Mutations in a minibinder against a Fusarium ricin B lectin domain-containing protein

Our target, a ricin B lectin domain-containing protein from Fusarium, had this sequence: MPEDGRRGGEQWIQKRKVNVRSQVGGMFVDLKGGGGGYPPVISFDNKTWETNPNQHWIIFSTDVPGDSRVMIKSPVTGGYLSSYGHRRHVDCETSDLWDEKFQWFLDGGDINNITEDQVVSFRSCKYPHLYLDLFGGKGESGQPFITFEENNNNNQKFRLWFR

The binder, 73 residues long, started as: SEEDRKLAEFLKTVSVDEMKAFLLSYLAIKEANGGKLTAKQEDIGITHYFIFVDAHPGGDNDELFDLAKEVKS

Folding the sequences together gives this model.
Amino acid sequence: MPEDGRRGGEQWIQKRKVNVRSQVGGMFVDLKGGGGGYPPVISFDNKTWETNPNQHWIIFSTDVPGDSRVMIKSPVTGGYLSSYGHRRHVDCETSDLWDEKFQWFLDGGDINNITEDQVVSFRSCKYPHLYLDLFGGKGESGQPFITFEENNNNNQKFRLWFR
Amino acid sequence: SEEDRKLAEFLKTVSVDEMKAFLLSYLAIKEANGGKLTAKQEDIGITHYFIFVDAHPGGDNDELFDLAKEVKS
């Protein structure tokens, strides 16, 4: 279904193919093992970001003006990044796509008018006080992405590198 | 992995107090070793925390998270 995440009559439109690069150590958001790994979504940089689909993401948004929500899809599994609450790791899942756990407010940028230099954060729609966050705050491969309260640290800040 | 799946099934049976004791045992090891753990020991502690909270959705995980962060620090 090309309108994955269609809900309440809204149409979710593919906007960008990207790498999602953490401000911490230039680590990429990576689907561990191409799916099925644990933790499911990790920091990783093995210098393969251009060709490695585990580090490729497809950003969807609505066509509703002022709606900053995005969904973040893996081309590997067709799953979407999902949140599960305070200090829990994020996952990449294909079930119950109606759930707000798959939706993130894109803070600091507009997906329809964003540059690779803009620093953004992803704030969970289901848990709107929590942000996508690199656990530990170190530029190390293999660390889980979690949701965590706003702290304005680089571990909650990203750039989108266009593919 | 199969190992992670087996650990998850086991940790469903583990209480908050038991997980707390587990993380505290790693912090005791850390203190005994001059404030350091090996990378493998850190990974074990962090992985157990995250698998535990996955197995206990909706639970209060603030204290356990602080302990896991201390293991990693």

The site lay mostly in the target's loops. Its Tyr38, Phe135 and Pro144, together with Ile146 and Phe148 on strands, offered aromatic and nonpolar surface, while His86, Arg87, Arg88, His89 and Glu140 offered polar partners. The binder faced them with helices 3 and 4, the loop between those helices, and a little of helix 1.

All the structures here were computed, and every statement about binding is a prediction drawn from them, with nothing measured. Each variant was built on the best design so far, the current lead, and compared with it.

1. When D4K and K69E were put into the binder, predicted affinity rose, and this variant became the current lead. On helix 1, Lys4 lay against the target's Tyr38, as Asp4 had. On helix 4, position 69 only grazed the target's Phe135, before and after. These contacts did not explain the gain, and neither charge reversal could be credited alone.

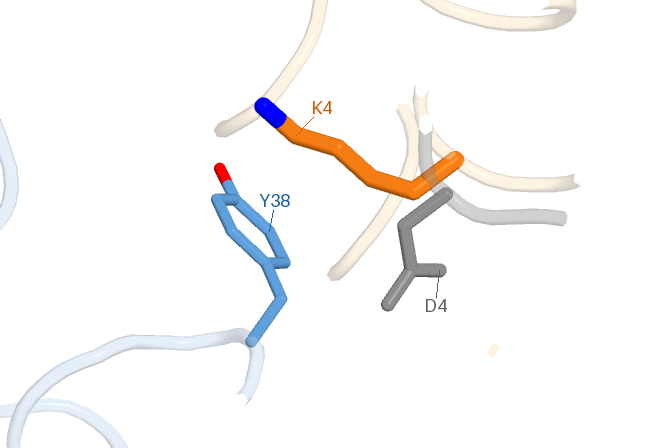
D4K beside the target's Tyr38, with the old side chain in gray, the new one in orange and the target in blue. The close-ups each come from a single predicted structure, whose polar contacts are dashed; the text follows the consensus of the predictions, so the two can differ.

2. The I46M variant was predicted to leave the binder far less able to bind, and it was dropped. Ile46, on helix 3, had rested on the target's Phe135, but with methionine the complex could not be modelled reliably. Both side chains are hydrophobic, so the compact, branched shape of isoleucine probably mattered.

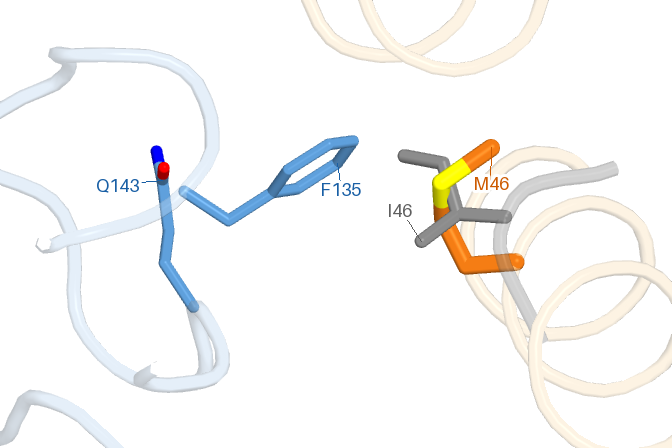
I46M with the target's Phe135 and Gln143.

3. Introduced together, Y49N and D62L gave a predicted affinity that was severely compromised. In the current lead, Tyr49 on helix 3 hydrogen-bonded to the backbone of the target's Arg87. Asp62, on helix 4, formed a salt bridge and a backbone hydrogen bond with that arginine, and also bonded to the target's His86. The variant had no dependable placement. Leucine cannot pair with a positive charge, which was a plausible cause, although losing the tyrosine may also have hurt.

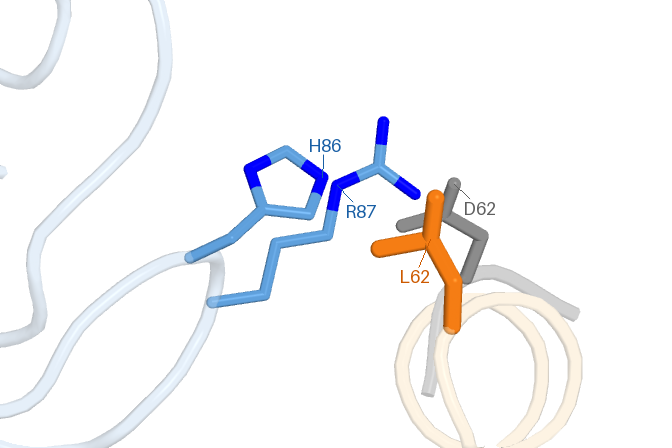
D62L laid onto the earlier design's pose, with the target's His86 and Arg87.

4. For A68M, the computed verdict was a greatly impaired binder. Ala68, on helix 4, had made only glancing contact with the target's Phe135, and the methionine variant yielded no trustworthy complex. There may have been too little room for a long side chain.

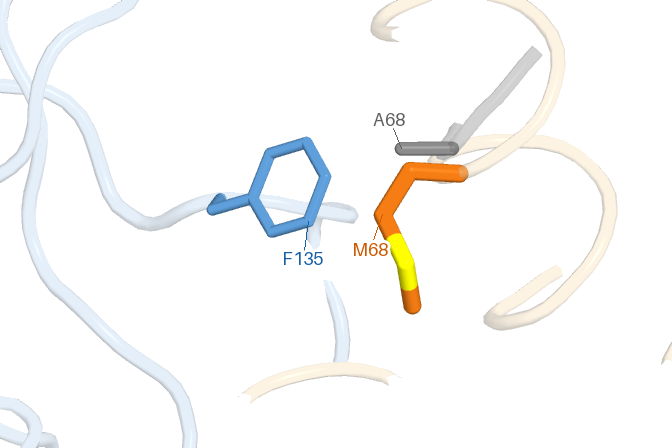
A68M near the target's Phe135.

5. Variant K4I was classed by the prediction as affinity-enhancing and became the current lead. Ile4 covered the target's Tyr38 as lysine had, and the binder's Glu69 now settled against the target's Phe135. A wholly nonpolar side chain plausibly suited the tyrosine ring better than a flexible, charged one.

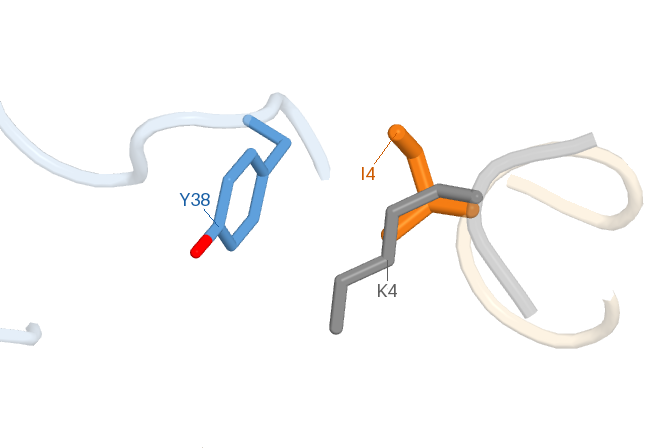
K4I beside the target's Tyr38.

6. With I46Y, the modelled interaction was undermined, so Ile46 stayed. Tyrosine kept the contact with the target's Phe135 and reached Pro144 as well. Elsewhere, however, the target's Arg88 lost its packing with the binder's Val53 and its hydrogen bond to the backbone of His56. The larger ring may have shifted the binder, gaining a local contact at the expense of distant ones.

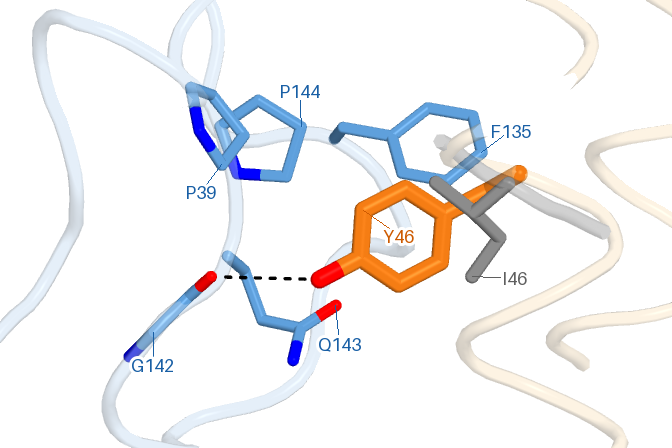
I46Y among the target's Pro39, Phe135, Gly142, Gln143 and Pro144.

7. When I51K went into helix 3, predicted affinity held, and the current lead was kept. Like isoleucine, Lys51 leaned on the target's Tyr38 and hydrogen-bonded to it through the binder's backbone. That bond needs no particular side chain, and lysine's hydrocarbon stem could presumably supply the packing.

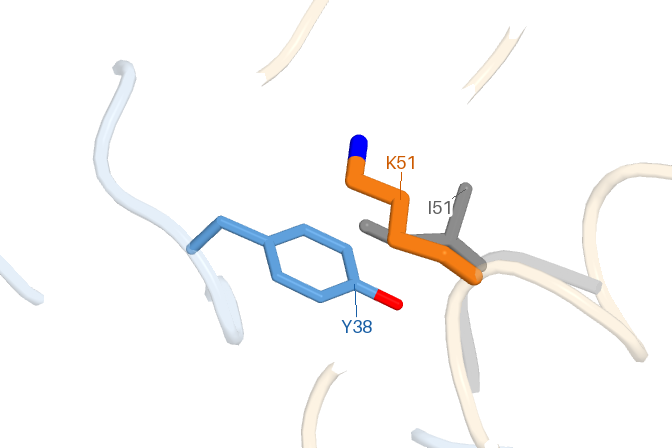
I51K next to the target's Tyr38.

8. The F50K variant was expected to be much less able to bind the target. From helix 3, Phe50 had nestled among the target's His89, Phe135, Pro144 and Ile146, with its backbone bonded to Tyr38. With lysine, no convincing arrangement emerged. Trading a broad ring for a charge in this largely nonpolar hollow probably cost packing and left the charge poorly hydrated.

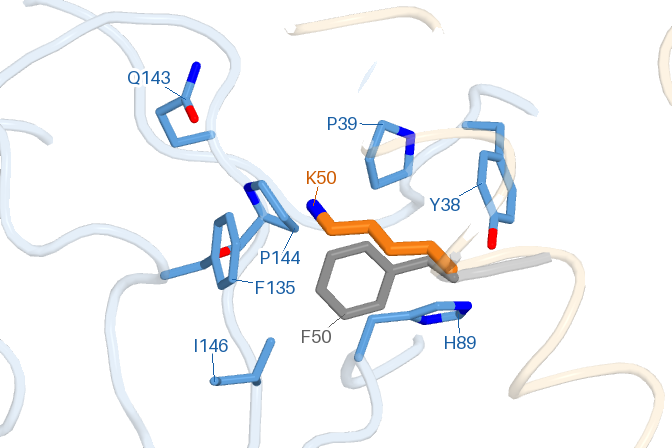
F50K laid onto the earlier design's pose, with the target's Tyr38, Pro39, His89, Phe135, Gln143, Pro144 and Ile146.

9. Introduced as a pair, G59M and F65A gave a sharply reduced predicted affinity, and the binder's position became uncertain. The backbone of Gly59, in the loop, had bonded to the target's Arg88, while Phe65 on helix 4 had pressed against Arg87, Phe135, Ile146 and Phe148. Alanine could hardly fill the space of that ring, making it the likelier cause, but the two mutations were not tested separately.

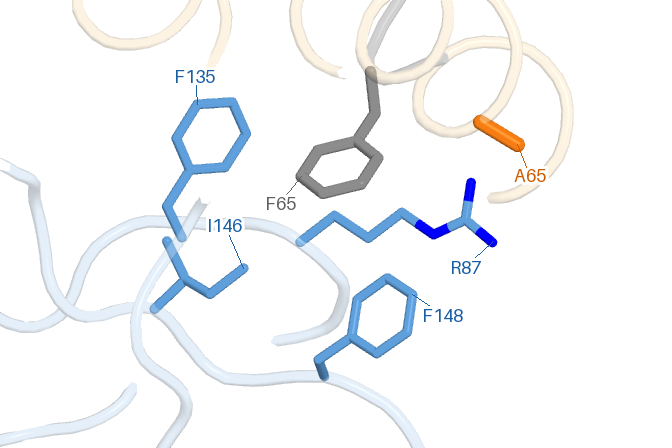
F65A laid onto the earlier design's pose, with the target's Arg87, Phe135, Ile146 and Phe148.

10. On I46L, the predicted verdict was an impaired binder. Leucine still lay against the target's Phe135, so the contacts offered no explanation. With methionine, tyrosine and leucine all falling short, the position seemed to prefer isoleucine's particular shape, branched right next to the backbone.

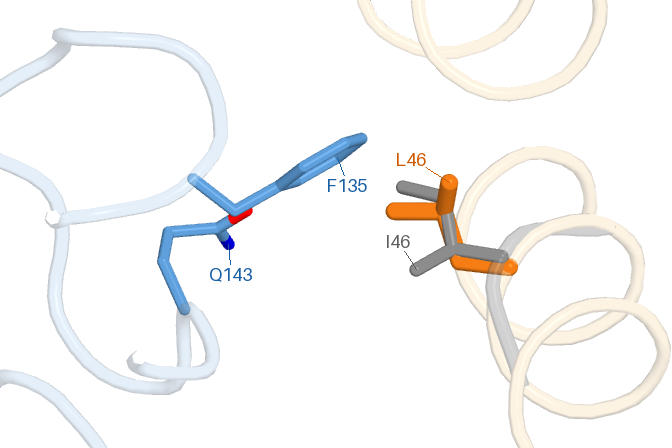
I46L with the target's Phe135 and Gln143.

11. Variant K72L was predicted to be strongly affinity-enhancing and took over as the current lead. Lys72, on helix 4, had touched the target's Phe135 and formed a salt bridge with Glu140, whereas Leu72 bonded through its backbone to the target's Gln143. The binder's Asp43 gained a salt bridge to the target's Lys32, its Ile46 reached Pro39, and its Glu42 came close to the like-charged Glu140. Meanwhile, the binder's Tyr49 lost its hydrogen bond to Arg87, and its Asn61 and Asp62 lost theirs to His86. The benefit probably came from a reseating of the whole interface, which outweighed the polar contacts given up.

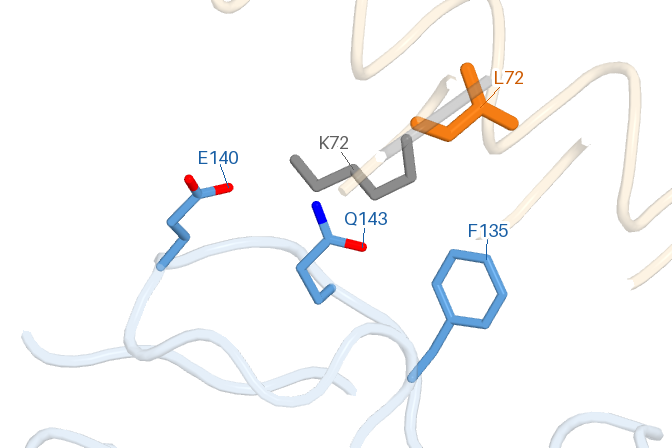
K72L with the target's Phe135, Glu140 and Gln143.

12. Due to I4K, the modelled interaction was badly undermined, and Ile4 was retained. Both residues lay against the target's Tyr38, so the contacts did not account for the size of the drop. Still, this reversal agreed with variant 5 in suggesting that the ring favored a nonpolar partner at this position.

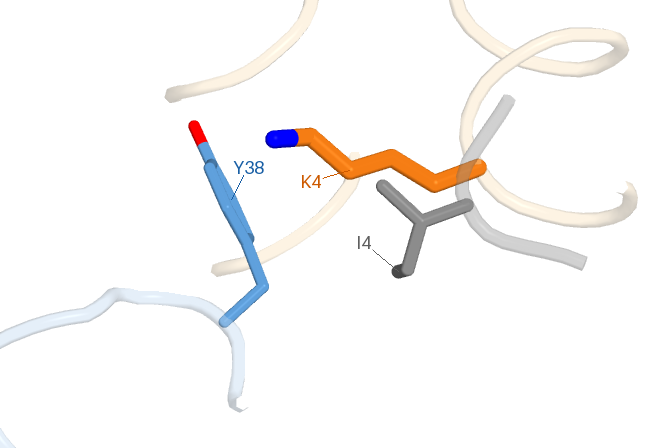
I4K beside the target's Tyr38.

13. When V53Y was put into helix 3, predicted affinity fell. Tyr53 kept valine's packing and backbone bond with the target's Arg88 and also touched Arg87, while the binder's Asp54 gained a salt bridge to Arg88. But the backbones of the binder's Phe50 and His56 lost their bonds to Tyr38 and Arg88, respectively. As in variant 6, added bulk appeared to disturb contacts worth more than the new ones.

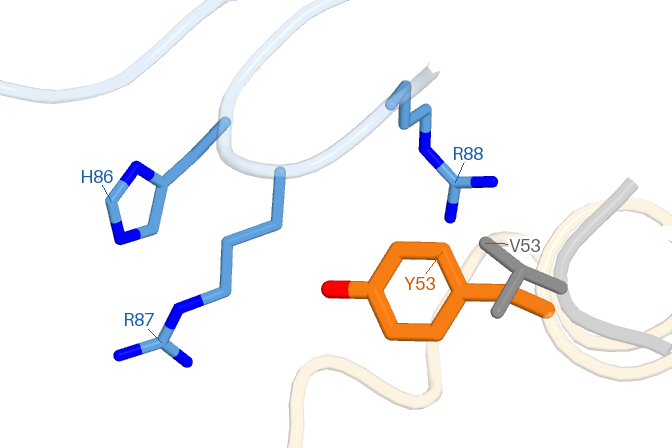
V53Y with the target's His86, Arg87 and Arg88.

14. The variant carrying F50V and D54T was predicted to be far less able to bind, and it could not be placed with any certainty. The binder's Phe50 had contacted the target's Tyr38, His89, Phe135, Pro144 and Ile146, while Asp54, a turn along helix 3, had hydrogen-bonded to Tyr38 and His89. Valine may have underfilled the hollow, and threonine may have failed to replace the carboxylate's bonds. Their shares of the loss remained unknown.

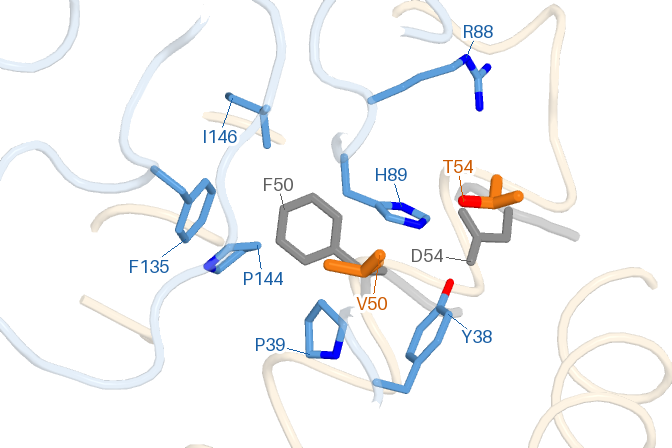
F50V and D54T with the target's Tyr38, Pro39, Arg88, His89, Phe135, Pro144 and Ile146.

15. Introduced into the binder's loop, G59L gave an improved predicted affinity and was carried forward. By this stage Gly59 only brushed the target's Arg88, whereas Leu59 made a backbone hydrogen bond to it. Leucine allows fewer backbone conformations than glycine, so it may have steadied the loop in a shape suited to that bond.

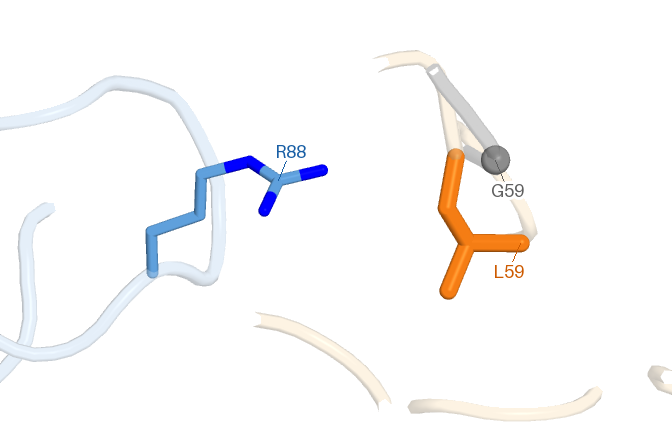
G59L near the target's Arg88.

16. For D62E, the computed verdict was an equivalent binder, and the current lead kept Asp62. Either acid lay against the target's Arg87 and formed a salt bridge with it. In the binder's loop, Asp60 gained packing and a hydrogen bond with the target's His86, while Pro57 lost its backbone bond to Arg88. Negative charge seemed to matter more than length here.

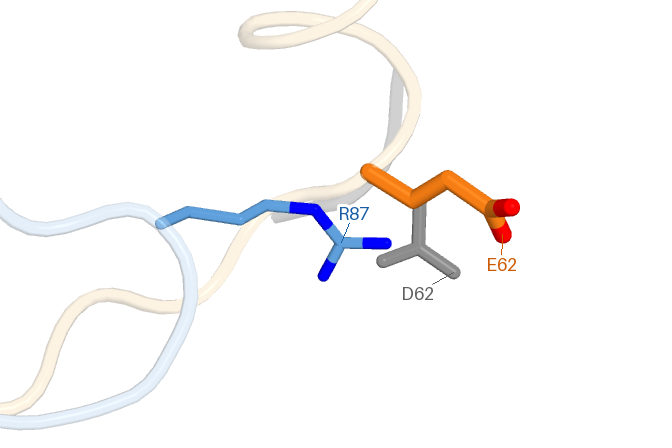
D62E beside the target's Arg87.

17. The variant combining E42R and F50L was classed by the prediction as strongly affinity-lowering. On helix 3, Glu42 had sat near the target's Glu140, and Phe50 had filled the nonpolar hollow. Neither replacement kept a consistent contact, and the binder's Ile46, Glu69 and Ser73 lost interactions with the target's Phe135, Gly136 and Lys138, respectively. Arginine might in principle have relieved charge repulsion, but its own effect was not isolated. Loss of the ring was a plausible cause, in keeping with the other Phe50 variants.

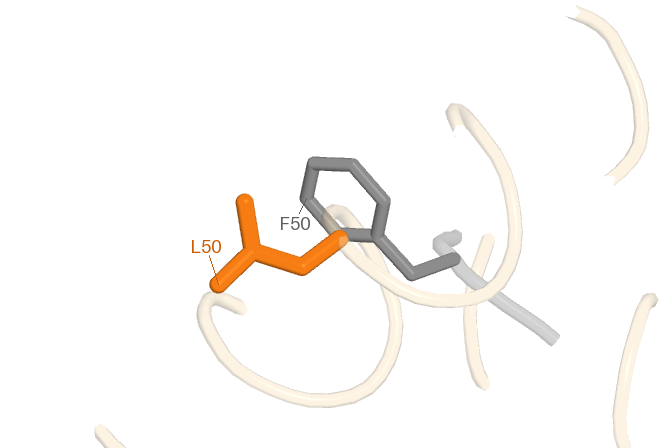
F50L with the old binder laid onto the new pose, where no target residue was near enough to draw.

18. With S73R, the predicted interaction was weakened, so serine stayed at the binder's C-terminus. Both residues rested on the target's Gly136 and bonded through the backbone to Lys138, and the binder's Leu72 gained contact with Phe135. Nothing there explained the decline, although a positive charge near that lysine may have been unfavorable.

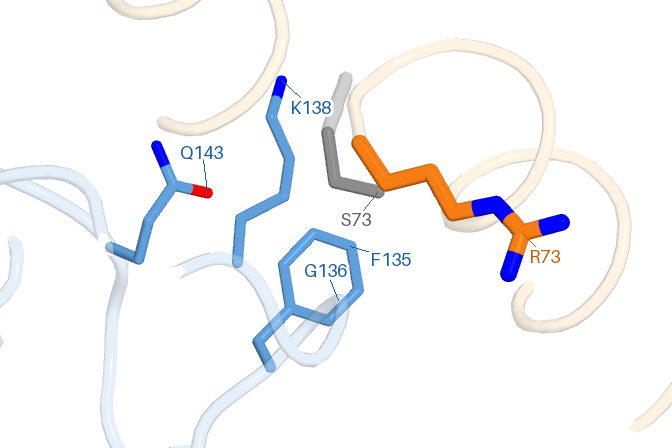
S73R with the target's Phe135, Gly136, Lys138 and Gln143.

19. When T47V was put into helix 3, predicted affinity stayed about the same, and the mutation was not adopted. Threonine and valine have nearly the same shape, and both sat against the target's Tyr38, which suggested that the hydroxyl contributed little.

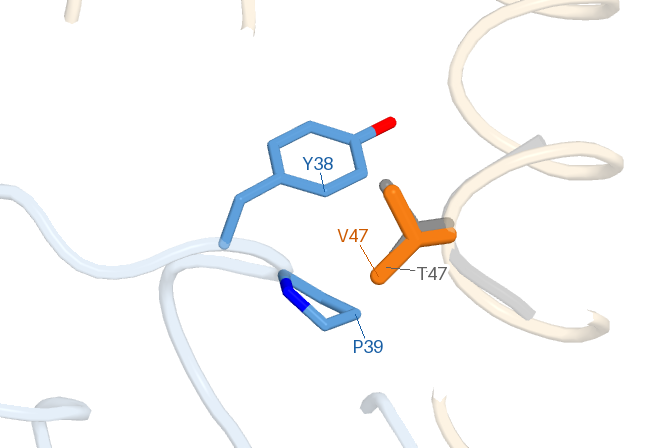
T47V with the target's Tyr38 and Pro39.

The best design overall was variant 15, which carried D4I, G59L, K69E and K72L relative to the start. It was predicted to bind far better than the starting design, and its interface was modelled with confidence. Its sequence was: SEEIRKLAEFLKTVSVDEMKAFLLSYLAIKEANGGKLTAKQEDIGITHYFIFVDAHPGLDNDELFDLAEEVLS

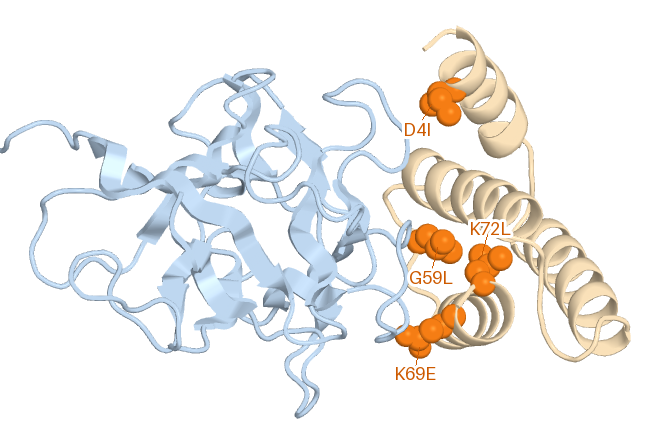
The whole final complex, with the target in pale blue, the binder in pale orange and the side chains that differ from the start as orange spheres.

So what did this target want from a binder? The predictions favored a nonpolar center, with the binder's Phe50 and Phe65 lying against the target's Phe135 and Ile146. The case for a ring was firmer at position 50, since Phe65 was changed only alongside another residue. Nearby, they favored isoleucine at position 46 and a small alanine at 68. Against the target's Tyr38, they preferred isoleucine to lysine at binder position 4, while accepting threonine or valine at 47 and isoleucine or lysine at 51.

Around that center, the favored designs offered an acid of either length at position 62 to the target's Arg87, and kept Asp54 bonded to the target's Tyr38 and His89. They held its Arg88 through the binder's backbone, with a compact valine at 53 and leucine at 59. Leucine in place of lysine at 72 brought the largest predicted gain, despite the loss of a salt bridge.

The predictions argued against replacing Phe50, reshaping Ile46, adding bulk at 53 or 68, and ending the binder in arginine. They also gave reason to judge each mutation across the whole interface, because a larger side chain could touch more of the target while hydrogen bonds were lost elsewhere.